# Designing a minibinder against FlgN

An arginine stands out on the helical surface considered here, its charged tip exposed among leucines and alanines. It belongs to our target, the flagellar biosynthesis protein FlgN from Nocardioides.

Target sequence: MEKLSLILWRERELLETLHYRLEVEQLVMAHGQTRWLAAAARDVETVLDQVRDVELMRAIAADEAAAVLGLAPNPSLSGLIAAVDEPWSSILADHRDAFAATSEAITRVAEANRGLISAGLRAAHETLLGLSGSAQTYTPSGTTVGESARSVQLDRSL

Starting binder: GKSDKEIAEELFELAKKVAKGEMSPEEFAEEVKKAGSKEVGIKLLKLIIKELKKKLDDDDDDDDDDDNLRLNPVMARLLAAAFGVIAALAQ

Structure prediction before any mutation:
Amino acid sequence: MEKLSLILWRERELLETLHYRLEVEQLVMAHGQTRWLAAAARDVETVLDQVRDVELMRAIAADEAAAVLGLAPNPSLSGLIAAVDEPWSSILADHRDAFAATSEAITRVAEANRGLISAGLRAAHETLLGLSGSAQTYTPSGTTVGESARSVQLDRSL
Amino acid sequence: GKSDKEIAEELFELAKKVAKGEMSPEEFAEEVKKAGSKEVGIKLLKLIIKELKKKLDDDDDDDDDDDNLRLNPVMARLLAAAFGVIAALAQ
């Protein structure tokens, strides 16, 4: 049980870091800090890789604990909680509750960030239409005719 | 030389590398500046926007997968590339 609990503590740390880095990405997008967006995205990916690694370690440790307890492989955390005595029942329950709370926060921010990406796409698309089809009177030096960017390009592609 | 379309398609392959984290946005911006053409920039921006729209449409079958979490950083880097092209066009 000590091995599993140490792995669960490490996973909790990584999920809190993931939540924080998703919040940073959200702020970067919400404030138009496009120069920092790639760095924020890389930071999220780095912690996602670490979470994936620790989830594998947890799966192995959980199977080992299930074998000792006479449970089937791939136990749920709730299944382990029901099968162990104190203090481990309370320790694992604290881990479960923390995972549930942090997972909910991560899902909320990830959905918000997807919405910000969609809004950014719409803004980029509006800019493209302005560059392509604006009836602007401004031209490069020496040209006074309103420039039409109407083209034969595939317009449905956007 | 190459046509504006061919140049834009080559730069779009670099934008895909940016999305995957295989190329920095700064390196990409330098390649876009070397093209030096407003028409190449507009064509490139269309390609990036289309790809980003496709990724947003393709990943909505549930939302609780780790793949969705990994797709957001890819889409964010594509968006950064799109705004990098916009900035280059504005000079």

That arginine is target R114, which forms a salt bridge with binder D59. Nearby, binder helix 3 lies along target L121 and L128, while helix 4 stretches from target L48 past L37 to T127. All structures and binding effects here come from computation, not measurement. Each candidate carries mutations in the binder and is compared with the reference, the best design so far.

## Along helix 4, with its neighbor helix 3

Introducing I86L leaves predicted affinity about the same. Leucine at this end of helix 4 meets target A124 and T127 just as isoleucine does, suggesting that either shape suits the patch. The reference keeps I86.

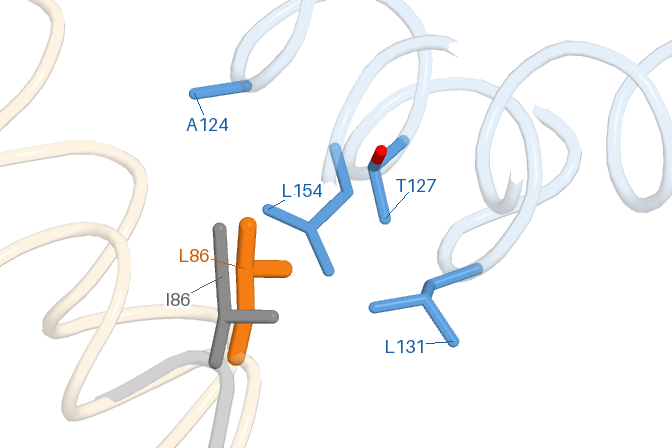
I86L beside target A124 and T127, with the old side chain gray, the new one orange and target residues blue. Only one of the repeated predictions is pictured each time, with dashes for its possible hydrogen bonds; some don't hold up in repeat predictions, and the text doesn't count them.

The K46E+R70Y candidate is predicted to bind more tightly. On helix 3, position 46 still touches target L128. On helix 4, tyrosine keeps the contact and backbone hydrogen bond with target L48, but gives up arginine's salt bridge to target D49 and its closeness to positive target R52. Relieving that repulsion may help, though neither mutation is tested alone. Both enter the reference.

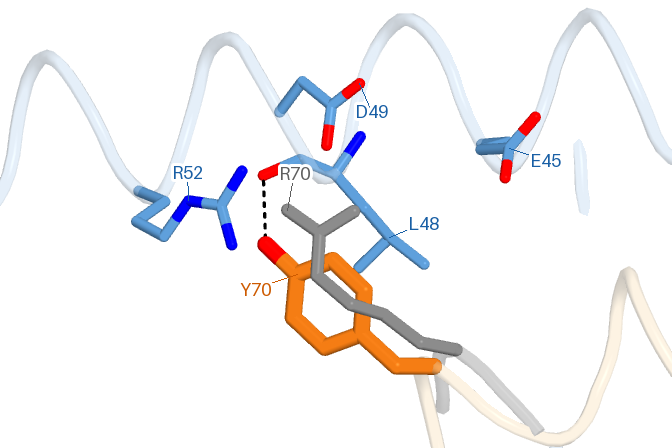
R70Y near target L48, D49 and R52.

## Helix 3 and the target's leucines

With L45Q+I49M, predicted affinity falls sharply. In the reference, binder L45 rests against target L128, and binder I49 sits among target L121, A124, H125 and L128. The candidate cannot be placed reliably on the target, so there are no new contacts to interpret. It is set aside.

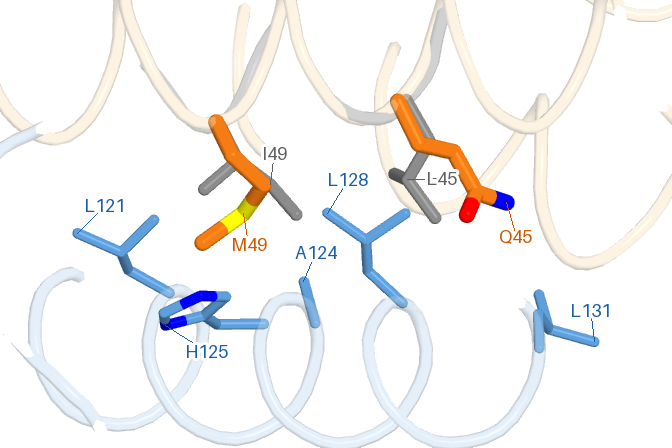
L45Q+I49M laid onto the earlier design's pose, near target L121, A124, H125 and L128.

For L45Q alone, the computed outcome is strongly negative for binding. Again no trustworthy arrangement emerges. A polar amide probably makes a poor replacement for leucine against target L128, and may also disturb the binder's own fold. This mutation suffices to explain the previous loss, leaving I49M unjudged. L45 stays.

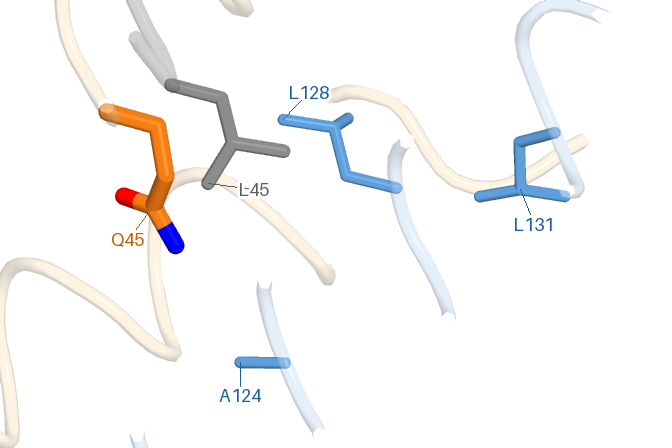
L45Q near target A124, L128 and L131.

## The face of helix 4

N72Q tightens the binder's predicted hold. Asparagine's starting hydrogen bond to the backbone of target A110 is absent in the current reference, where it only grazes the target. Glutamine restores the bond and lies against A110, plausibly because its extra methylene lets the amide reach. Q72 joins the reference.

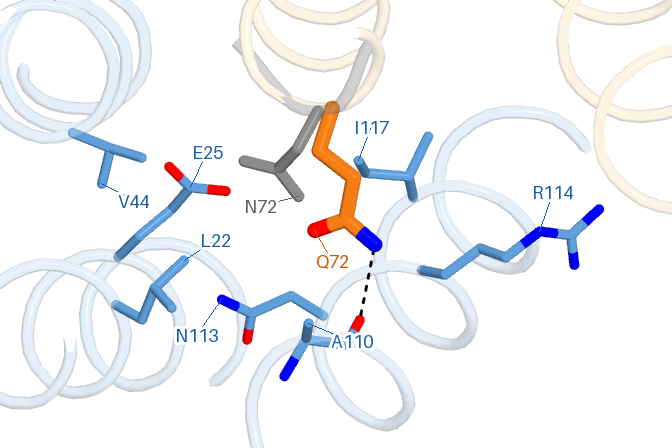
N72Q near target A110, N113 and I117.

Introducing L69I+L79K lowers predicted affinity. Isoleucine at 69 keeps target L48 and adds target L22. Lysine at 79 stays by target G120 but loses target L37, and binder F83 loses target T34. Placing a charge on this nonpolar patch is a plausible cause, but the mutations are not separated. Neither is kept.

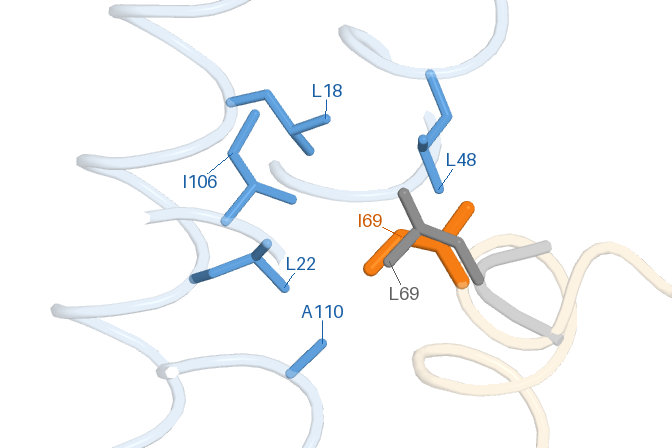
L69I near target L22 and L48.

The L45A+R77W candidate is expected to bind far less tightly. Alanine on helix 3 still touches target L128, with much less nonpolar surface to offer. Tryptophan on helix 4 trades the salt bridge with target E45 for contact with target A38 and R42. Binder Q72 also loses its hydrogen bond. Either mutation could be costly, and both are discarded.

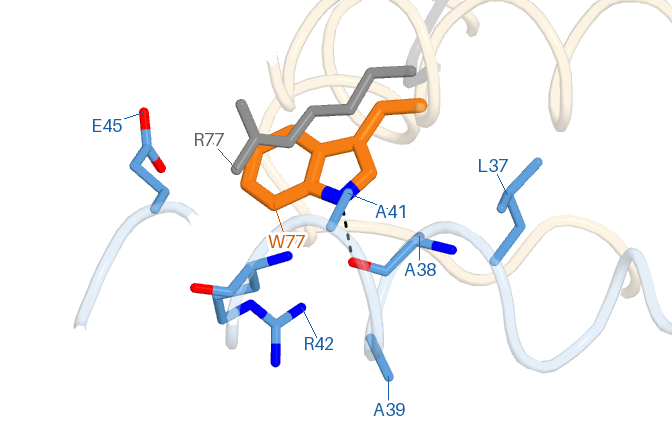
R77W near target A38, R42 and E45.

## Side-chain size across the interface

With I49V+L89Y, predicted affinity declines. Valine on helix 3 retains target L121, A124 and H125 but no longer reaches target L128. Position 89, on helix 4, only brushes target L131 as either residue. The contacts point toward the shorter valine without proving it responsible. The reference is unchanged.

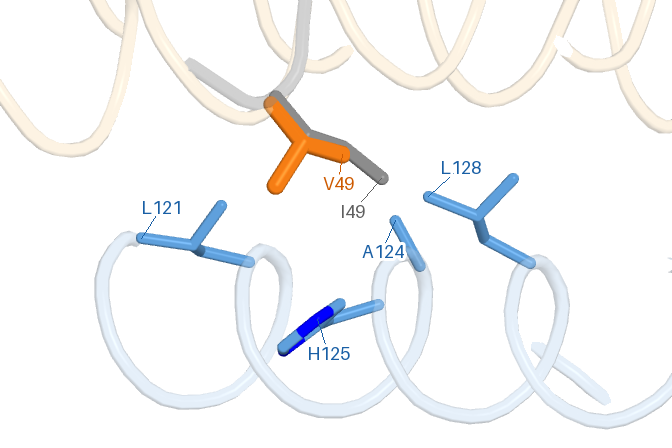
I49V among target L121, A124, H125 and L128.

For P25G+A76M, the computed outcome is negative for binding. Glycine loses proline's contact with target A38 and may loosen binder helix 2. Methionine on helix 4 extends beyond target L37 to target E25, M29, A41 and I117. That broader contact does not make the pair favorable, and neither mutation is carried forward.

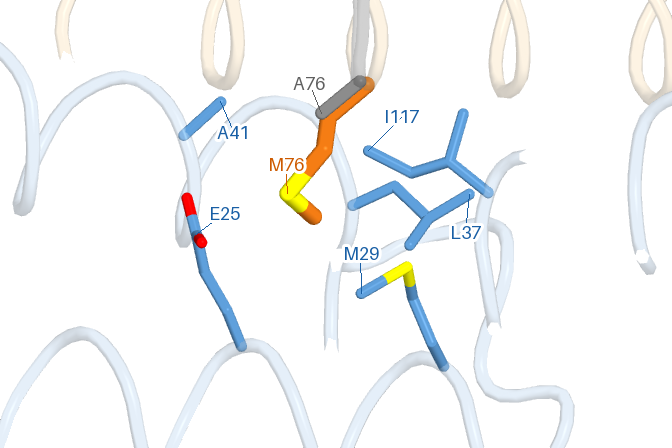
A76M among target E25, M29, L37, A41 and I117.

## The start of helix 4 and the charged rim

N68R+P73V gives the binder a tighter predicted hold. Valine keeps target A41 and E45 and adds target V44; replacing proline may also let the helix settle differently. Binder Y70 gains a hydrogen bond to the backbone of target D49. Asparagine at 68 has no lasting contact, while arginine sits near the like-charged target R114, which offers no obvious benefit. Credit cannot be divided, and both mutations enter the reference.

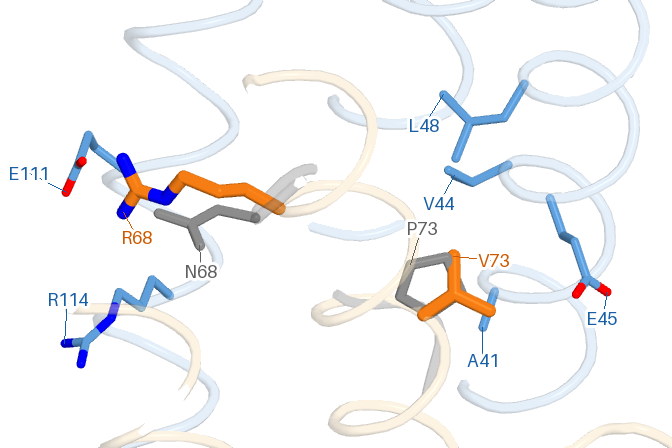
N68R+P73V near target A41, V44, E45 and R114.

Introducing K38Y+Q72W decreases predicted affinity. Where lysine on helix 3 only skims target L131, tyrosine hydrogen-bonds to its backbone. Tryptophan lies against target A110, E111 and R114 but lacks glutamine's bond to A110, and binder L56 loses side-chain contact with target R114. This fits a preference for a well-placed amide at 72, although K38Y may contribute. Both are dropped.

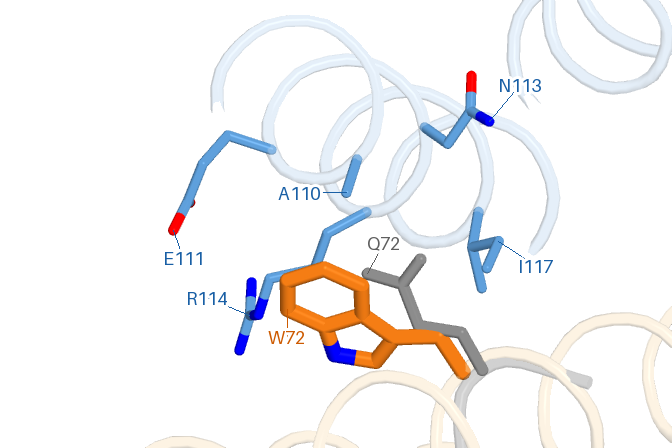
Q72W near target A110, E111 and R114.

The D62E candidate may well bind as tightly as the reference. This position lies in the loop between binder helices 3 and 4, and neither acid makes a persistent target contact, so little change is unsurprising. D62 remains.

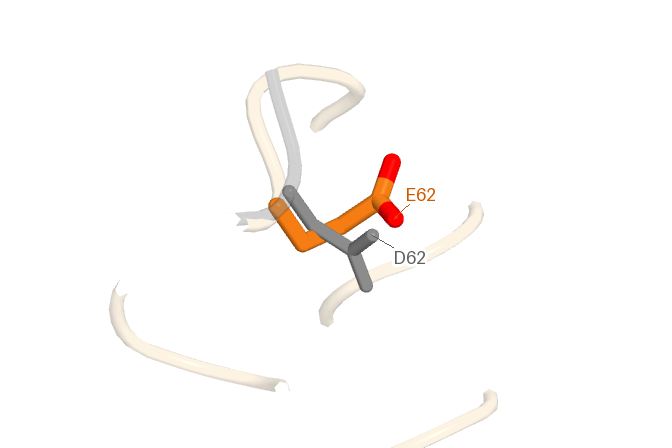
D62E, with no target residue close enough to draw.

With K38R+D66E, predicted affinity is roughly retained. Arginine turns a glancing contact with target L131 into a backbone hydrogen bond. Glutamate on helix 4 gains a salt bridge to target R52 while staying near negative target E55. Exposed polar bonds compete with water, which may explain the lack of net gain. The reference stands.

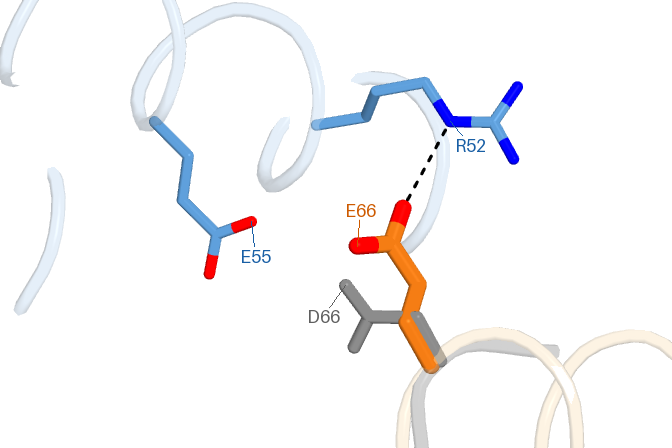
D66E near target R52 and E55.

## Helix 4 against the target's alanines

For R77Q, the computed outcome is negative for binding. Glutamine touches target A38 and A41, bonds to the backbone of A38 and removes a like-charge approach to target R42. However, the salt bridge to target E45 disappears, as does the contact between binder A76 and target L37. Since the R77W candidate also lacks this bridge and also fares worse, the charge pair probably matters. R77 stays.

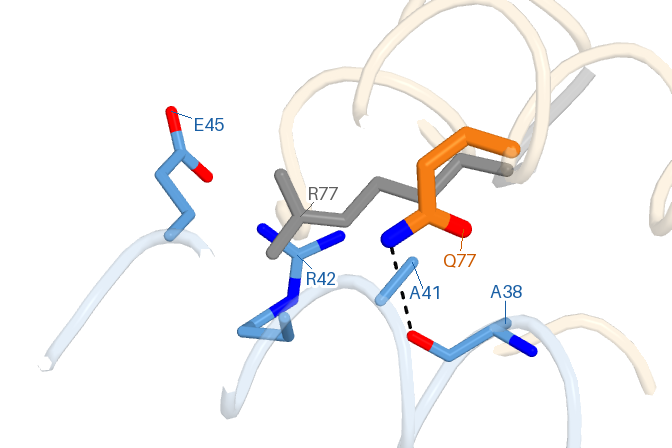
R77Q near target A38, A41, R42 and E45.

D60N+F83V leaves the predicted hold about as it was. On helix 3, asparagine replaces a salt bridge to target R114 with a hydrogen bond, perhaps tolerable because binder D59 still supplies a charge. On helix 4, valine keeps target T34 but loses target G120. The pair is not adopted.

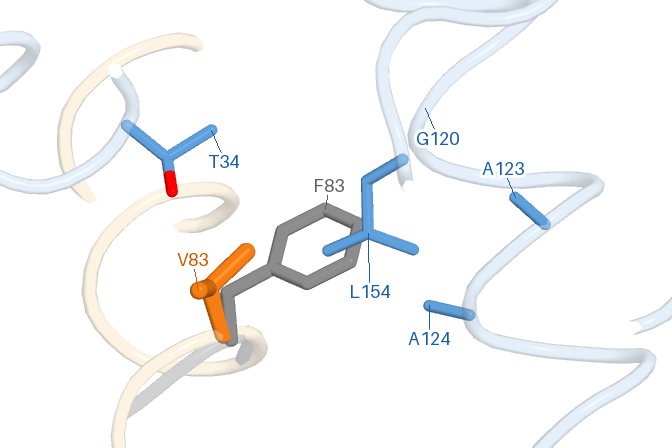
F83V near target T34, G120 and A123.

## What the target wants

The best design carries K46E+N68R+R70Y+N72Q+P73V. It is predicted to bind far better than the starting binder, with a confidently modelled interface.

Final binder: GKSDKEIAEELFELAKKVAKGEMSPEEFAEEVKKAGSKEVGIKLLELIIKELKKKLDDDDDDDDDDDRLYLQVVMARLLAAAFGVIAALAQ

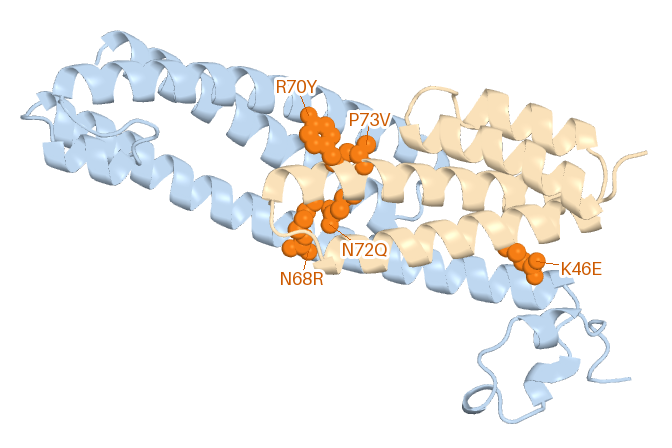
The final complex, with the target pale blue, the binder pale orange and side chains that differ from the start as orange spheres.

On binder helix 3, the predictions favor full-sized aliphatic side chains against the target's L121 to L128 stretch: leucine at 45 most clearly, and probably isoleucine at 49. Binder L56, D59 and D60 surround target R114, though the charge at 60 appears dispensable.

On helix 4, they favor glutamine at 72, reaching the backbone of target A110, and arginine at 77, pairing with target E45. With less certainty, because each is changed alongside another position, they favor tyrosine at 70 by target L48, valine at 73 by target V44 and leucine at 79 by target L37.

The predictions argue against glutamine at binder position 45 and against removing the charge at 77. They also suggest caution with smaller residues at 45 or 49, lysine at 79 and tryptophan at 72. Extra contacts at the rim, by themselves, are no reason to expect tighter binding.